# Reshaping a minibinder against a PrcB family protein

The starting design is a 66-residue minibinder with three helices and a short strand. It sits against a strand and nearby loops of its target, a protease complex subunit PrcB family protein from Fulvivirga.

Target sequence: MKKLLASFALLLVLSGCSTDGDPQLETFTTAIEPIIIGQGNLYGNGEENISKQNLLINNVDDWNQIISKMNTVNTETDNFSETDIDFSTHQIIAIFDDIKSTGGYSLELNLTQESQRIVAEITSQAFEGAAITVITQPYLIVSIPQSDLPVVFQ

Starting design: DDAYLRRELRKYLREALSDVDMSPDNFDELVDDTFDELKRRGIGAEDPNLEEKIKEFIRENVVFRQ

Computed backbone of the complex, before any changes:
């Protein structure tokens, strides 16, 4: 195993025994490469009425509700790579940041599959140099395959 | 057309920001943000006062962070 370390007892034999209690995980983490559905900023001065939040969307009704809100002021989802999502095979992660007083903010998402969960690590980036002085709300919306593993936002 | 508007925006943003240290990716993002905002304001490549409106936007609506 190229990447493993296990700092637990034992033993490691490498047969991979589970122990009593929570097994010591020999974790092999794998990056997930999502399909980017949309990435940008809302420009409605908060009239879209979307709070800072991280969403896991698993059905068409919740998806259509988000689309409708994002299109409250501008036709924001016209930029999306796709809007017709097959929720039998895919799920949506939608990240909305706080409203900002300028442009130049963006969101990054790093997705990692671990043995018992998918970790969604979110980073807010601020501009360097120059930005426009327009009220913005950053968002990032991606599609990933369905999974039995829970998604944990960090 | 949109290509003409973007080219004019790059030109004037580069002139205005010649002394600002920013990455090419951050500059490209600023160009995109400016382009999109001008379009939301109804300012397009066909505007007879395009140059003046671009320069005014940059003076009034671009902020620097060091």
């Amino acid at each position: 195993m190229k990447k493993l370390l296990a700092s637990f007892a034992l033993l490691l034999v490498l047969s991979g025994c589970s122990t009593d209690g929570d097994p010591q995980l020999e974790t092999f983490t794998t990056a997930i490469e999502p399909i980017i559905i949309g990435q940008g900023n809302l420009y409605g001065n908060g009239e879209e009425n979307i709070s800072k939040q991280n969403l896991l969307i698993n059905n068409v009704d919740d998806w259509n509700q988000i689309i409708s809100k994002m299109n409250t002021v501008n036709t924001e989802t016209d930029n999306f790579s796709e809007t017709d999502i097959d929720f039998s095979t895919h799920q949506i992660i939608a990240i909305f940041d706080d409203i900002k007083s300028t442009g130049g903010y963006s969101l990054e998402l790093n997705l990692t599959q671990e043995s018992q969960r998918i970790v969604a690590e979110i980073t807010s980036q601020a501009f360097e140099g120059a930005a426009i002085t327009v009220i913005t709300q950053p968002y990032l919306i991606v599609s990933i395959p369905q999974s039995d593993l829970p998604v944990v936002f960090q | 057309d949109d290509a003409y508007l973007r080219r004019e925006l790059r030109k004037y943003l580069r002139e205005a920001l010649s002394d600002v240290d920013m990455s090419p990716d951050n500059f490209d993002e600023l160009v995109d943000d400016t382009f999109d905002e001008l379009k939301r304001r109804g300012i397009g490549a066909e505007d007879p006062n395009l140059e003046e409106k671009i320069k005014e936007f940059i003076r009034e609506n671009v902020v620097f962070r060091q």

The end of the binder runs alongside the target's strand, with backbone hydrogen bonds joining binder N61, V63 and R65 to target T133, A131 and G129, respectively. Binder L17, L30 and F64 gather around target A130, while binder D33 and F57 flank target I132. Farther along the second helix, binder E37 meets target V134 and binder R40 rests against target Y43.

Every structure here, and every verdict on binding, is computed rather than measured.

## 1. R40M

What happens when binder R40, in the second helix, becomes methionine, which is also long and flexible but uncharged?

Prediction: R40M is predicted to weaken binding greatly. The arginine lies against target Y43, whereas methionine finds no lasting partner. Binder E37 gains contact with target I132, and the backbone of binder N61 adds a hydrogen bond to target T133, but these apparently do not compensate. Arginine's flat, charged tip suits an aromatic ring, which may be what methionine lacks. R40 stays.

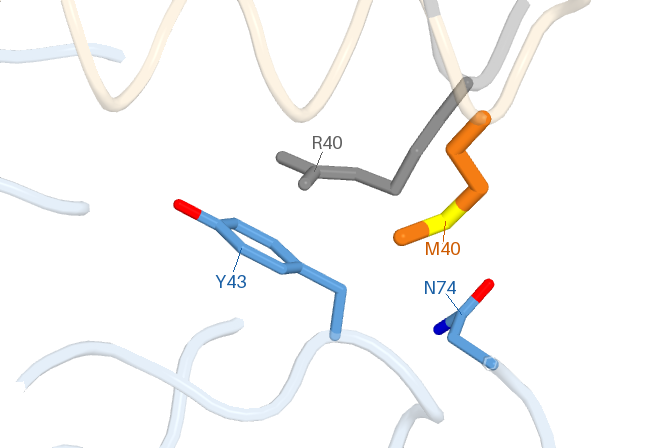
R40M is shown with the old side chain in gray, the new one in orange, and target Y43 and N74 in blue. Each close-up shows one of several predicted models, with close polar atoms joined by dashes; only those that persist from model to model count as bonds in the text.

## 2. R40I

How does the same position respond to isoleucine, a shorter, branched hydrocarbon?

Prediction: R40I comes out far behind the starting design. The model cannot place this variant reliably, so there are no new contacts to read. Isoleucine has neither the reach nor the charge of arginine, and losing the contact with target Y43 is a plausible cause. The mutation is dropped.

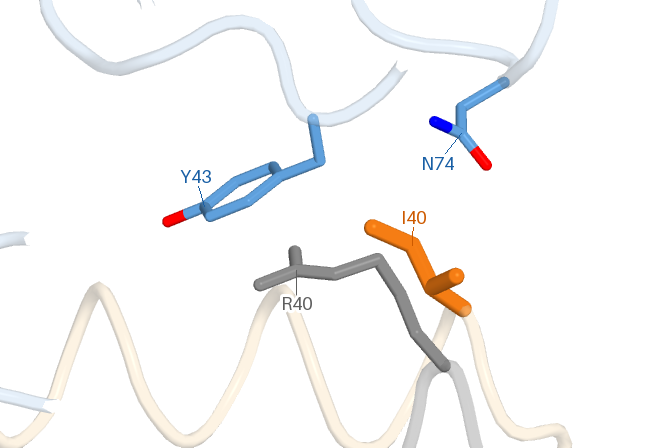
R40I is shown near target Y43 and N74.

## 3. F57Y and V62W

Suppose F57Y adds a hydroxyl in the binder's third helix while V62W puts a large ring on its strand. What follows?

Prediction: The pair is strongly disfavored by the calculation. Beforehand, F57 leans on target I132, and V62 skims the target from A130 to T133. Afterward, no dependable arrangement emerges. The hydroxyl may be awkward beside a nonpolar side chain, or tryptophan may crowd the paired strands, but the effects cannot be separated. Neither mutation is kept.

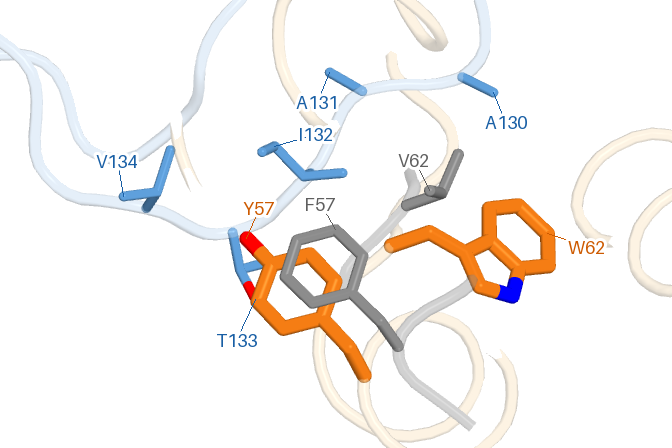
F57Y and V62W appear with the target stretch from A130 to V134.

## 4. V20I

What does an extra carbon do in the loop after the binder's first helix, where V20 becomes isoleucine?

Prediction: V20I leaves predicted binding about the same. Valine sits against target G129, while isoleucine only grazes it. Glycine offers no side chain to fit around, so a larger hydrophobic group may have little to gain. The starting design remains the best design so far.

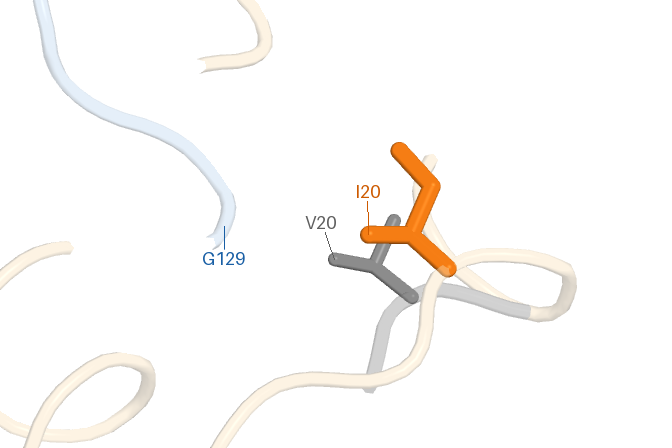
V20I is drawn beside target G129.

## 5. L30E and N61G

How does the binder fare with L30E in its second helix and N61G at the end of its third?

Prediction: This variant is much less likely to bind, by the model. Originally, L30 covers target A130 and A131, and N61 pairs its backbone with target T133. The variant's placement is too uncertain to give contacts. Burying a charge against alanines is generally costly, and glycine may loosen the backbone, so either could contribute. Both are discarded.

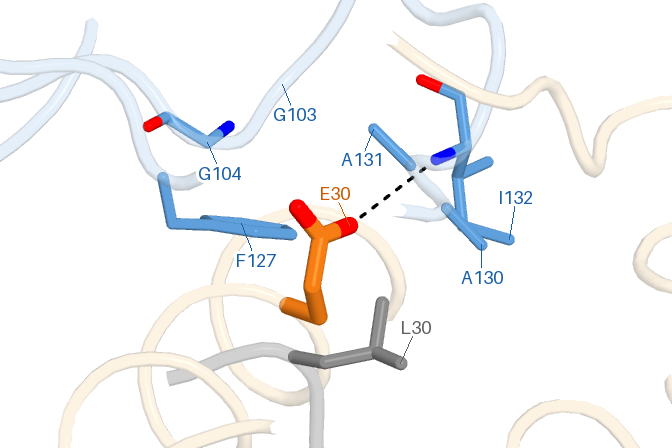
L30E is shown with target residues including F127, A130, A131 and I132.

## 6. R40N

Back at binder position 40, what is the effect of asparagine, a small polar amide?

Prediction: R40N is predicted to diminish binding sharply. The contact with target Y43 disappears, and asparagine makes no consistent replacement, although the backbone of binder N61 gains a hydrogen bond to target T133. Polarity alone seems no substitute for a long, positively charged side chain. R40 is retained.

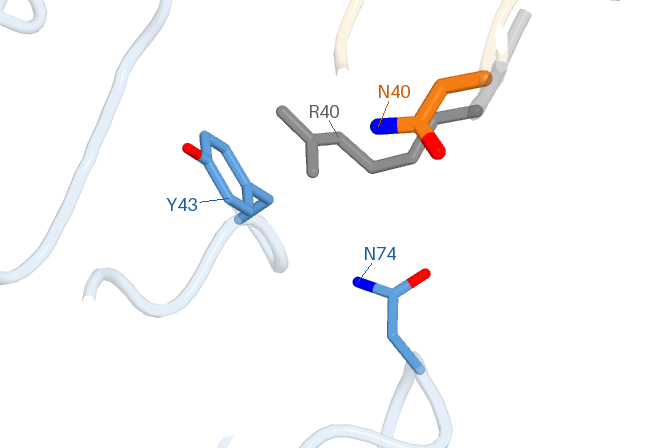
R40N appears alongside target Y43 and N74.

## 7. D33L and T34V

What if two polar neighbors in the binder's second helix turn nonpolar, through D33L and T34V?

Prediction: The calculation heavily disfavors the combination. In the starting design, D33 presses against target I132 and T34 brushes it. Hydrophobic replacements might seem a natural match for isoleucine, yet the variant settles into no trustworthy position, so contacts cannot explain the result. Neither mutation carries forward.

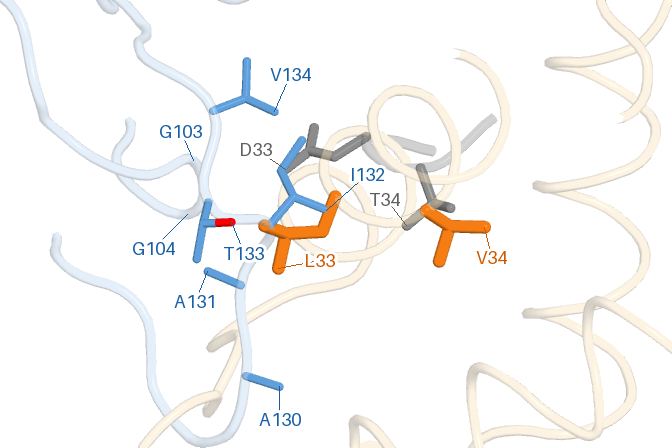
The D33L and T34V variant is laid onto the earlier design's pose, with target residues including A131, I132 and T133.

## 8. S18A

What comes of removing a hydroxyl just after the binder's first helix, with S18A?

Prediction: S18A comes out roughly level in the prediction. Neither serine nor alanine keeps in touch with the target, which probably explains the indifference. The starting design is still the best design so far.

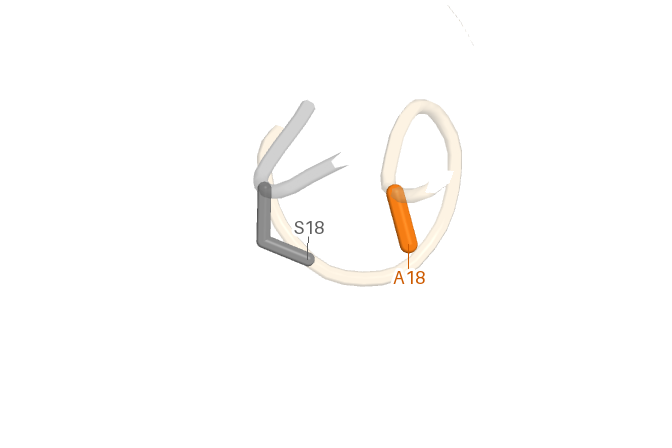
S18A is shown with no target residue near enough to draw.

## 9. D33A and N61L

Now binder D33 shrinks to alanine and N61 becomes leucine. Which way does the balance go?

Prediction: Together, D33A and N61L are predicted to weaken binding. Alanine scarcely reaches target I132, which the aspartate lay against, though binder E37 now contacts it. L61 preserves the backbone pairing with target T133 and adds another hydrogen bond to it from its own backbone. Reduced cover from position 33 or the loss of a polar side chain at 61 could be responsible. The pair is set aside.

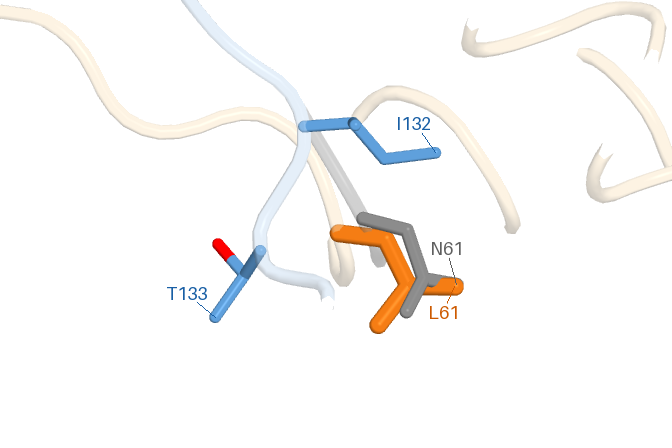
N61L is drawn with target I132 and T133.

## 10. N61H

What happens when binder N61 alone changes, this time to histidine?

Prediction: N61H is predicted to strengthen binding. Histidine keeps the backbone pairing with target T133 and also hydrogen-bonds to that residue through its side chain. Elsewhere, binder N26 gains a hydrogen bond to the backbone of target A130, and binder V20 loses contact with target G129. Histidine's ring can donate or accept a hydrogen bond, and its geometry may suit the threonine better than asparagine's does. This variant becomes the best design so far.

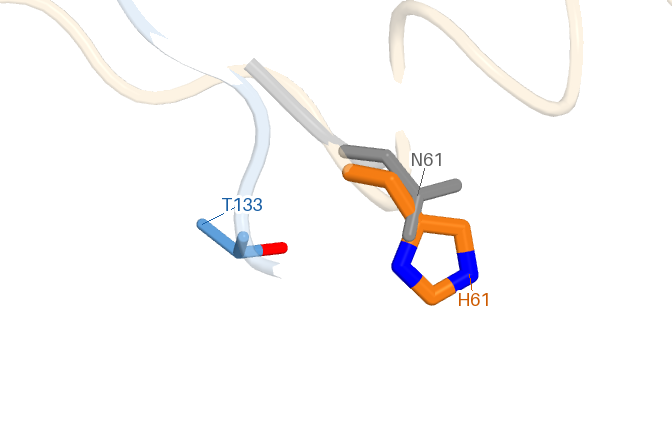
N61H is shown next to target T133.

## 11. R65K

With H61 in place, what does exchanging one positive residue for another, R65K, do near the binder's tail?

Prediction: R65K is neither favored nor disfavored by the calculation. Both residues make the backbone hydrogen bond with target G129, which may be what matters most in this exchange. Lysine also lies against target F127, and binder V20 regains target G129, without any clear benefit. The mutation is not adopted.

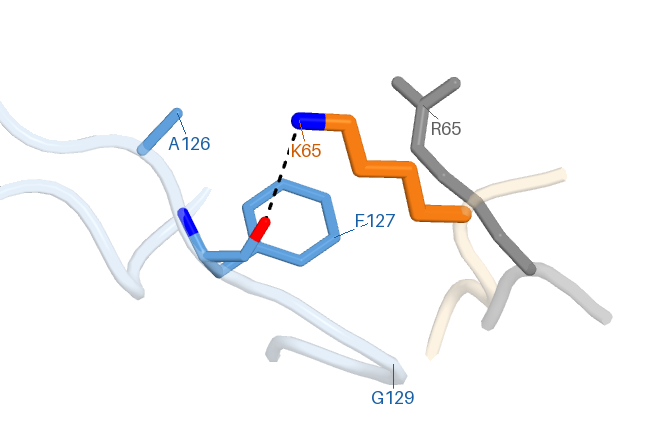
R65K appears with target A126, F127 and G129.

## 12. H61I

How does a branched, nonpolar side chain compare with histidine at binder position 61, as in H61I?

Prediction: H61I falls far behind the best design so far. Isoleucine contacts target I132 and bonds to target T133 through its backbone, but cannot make histidine's side-chain hydrogen bond. Binder F57 loses target I132, binder V63 loses target T133, and binder N26 gives up its bond to target A130.

Gains from binder V20 to target G129 and from binder R65 to target F127 seem insufficient. Isoleucine may both remove a useful polar interaction and displace its neighbors. H61 stays.

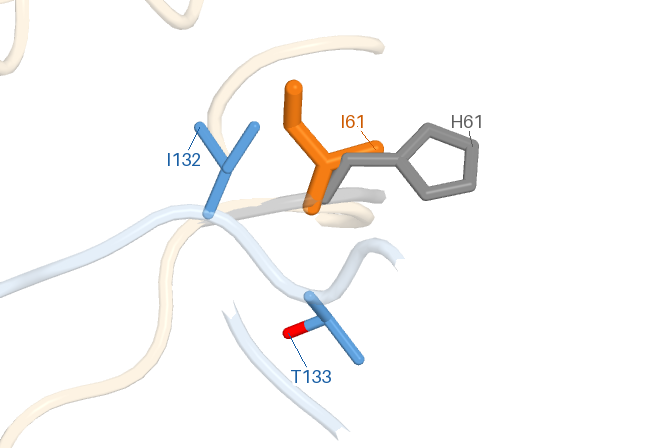
H61I is drawn beside target I132 and T133.

## 13. F64I and R65E

What if F64I removes an aromatic ring from the binder's strand while R65E reverses the charge next door?

Prediction: The pair is predicted to boost binding. F64 rested on target A130, whereas I64 only brushes G129 and A130. E65 retains the backbone pairing with target G129, adds a hydrogen bond to that glycine's backbone, and nestles against it. Binder V20 and M22 also close in on G129, and binder E37 reaches target I132, although binder N26 loses its bond to target A130.

Glycine leaves its backbone accessible, so a closer fit there may explain the gain, but neither mutation can be credited alone. Both join H61 in the best design so far.

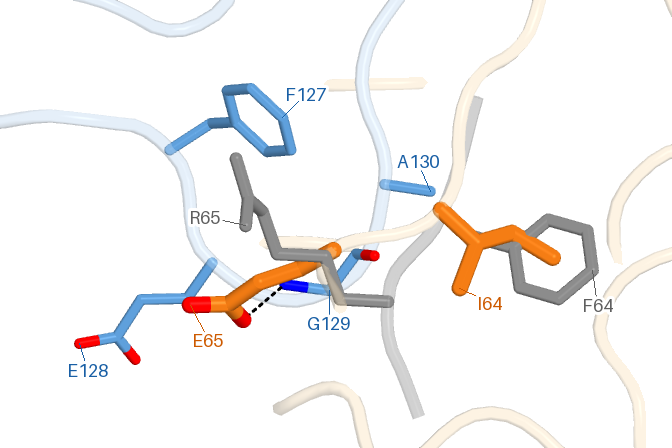
F64I and R65E are shown with target F127, E128, G129 and A130.

## 14. R41K and V63A

What follows from combining R41K in the binder's second helix with V63A in its strand?

Prediction: By the model, this variant is far less likely to bind. R41 has only a glancing contact with target V134, and lysine has no persistent one. A63 keeps the backbone bond with target A131 but loses valine's contact with target T133, and the side-chain bond from binder H61 to T133 goes too. Binder L30 gains target I132. The losses around T133 suggest that valine's bulk supports this region, though R41K may contribute. Both are left behind.

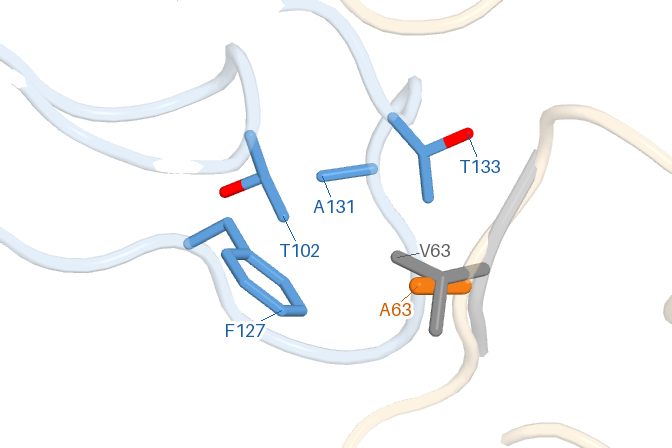
V63A appears with target T102, F127, A131 and T133.

## 15. R40V

Now that the binder carries H61, I64 and E65, how does it respond to R40V?

Prediction: R40V is predicted to weaken binding severely. Valine does not maintain arginine's contact with target Y43, and binder H61 loses its side-chain hydrogen bond to target T133. As with methionine, isoleucine and asparagine, the likely shortcoming is the absence of a long side chain ending in a flat, charged group. R40 remains.

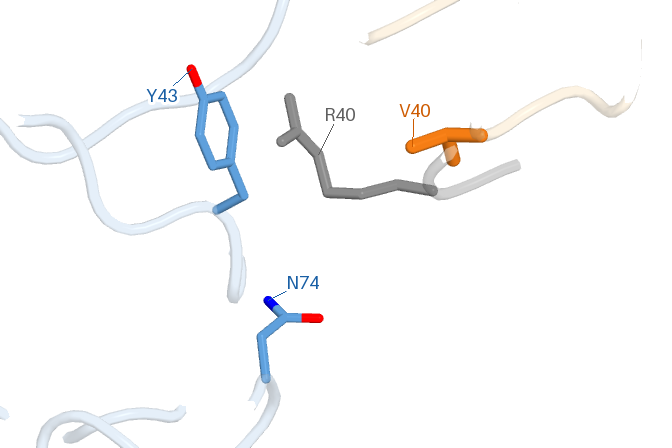
R40V is drawn near target Y43 and N74.

## 16. L30F and T34I

What does more hydrophobic bulk on the binder's second helix do, in the form of L30F and T34I?

Prediction: The variant comes out behind the best design so far. F30 keeps leucine's contacts with target A130 and A131 and extends to I132. I34 sits firmly against I132, which threonine only skimmed, and binder V63 gains contact with target A131.

However, binder D33 loses target I132, binder M22 loses target A130, and binder H61 loses its side-chain bond to target T133. The added bulk may disturb the existing fit more than it helps. Neither mutation is kept.

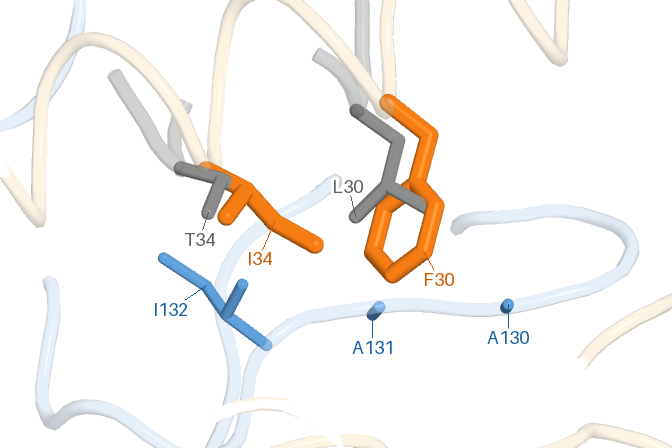
L30F and T34I are shown with target A130, A131 and I132.

## The final design and what the target wants

The best design overall carries N61H, F64I and R65E. It comes out far ahead of the starting design in the prediction, and its interface is modelled with confidence.

Final sequence: DDAYLRRELRKYLREALSDVDMSPDNFDELVDDTFDELKRRGIGAEDPNLEEKIKEFIREHVVIEQ

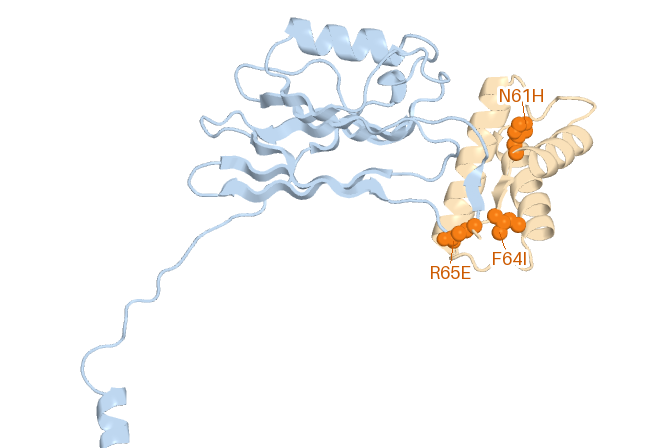
The whole final complex shows the target in pale blue and the binder in pale orange, with the side chains changed by N61H, F64I and R65E as orange spheres.

The predictions favor a binder whose positions 61, 63 and 65 pair their backbones with target T133, A131 and G129. Histidine is the preferred residue among those tried at 61, probably because its side chain also bonds to T133. Valine at 63 supplies bulk against the same threonine. Isoleucine at 64 and glutamate at 65 are favored as a pair, with binder V20 and M22 helping to enclose target G129.

On the helices, the predictions favor keeping arginine at 40 against target Y43, since every replacement tried is strongly disfavored. The best design also retains binder L17 and L30 against target A130, and binder D33, E37 and F57 around target I132, although none of these is tested alone.

The calculations argue against an uncharged residue at 40 or isoleucine at 61. On the less certain evidence of paired mutations, they also discourage charge or extra bulk at 30, nonpolar replacements at 33 and 34, larger side chains at 57 and 62, and a smaller one at 63. Extra hydrophobic contact is not enough by itself: the predictions favor keeping the hold on target Y43 and T133 while fitting more closely around G129.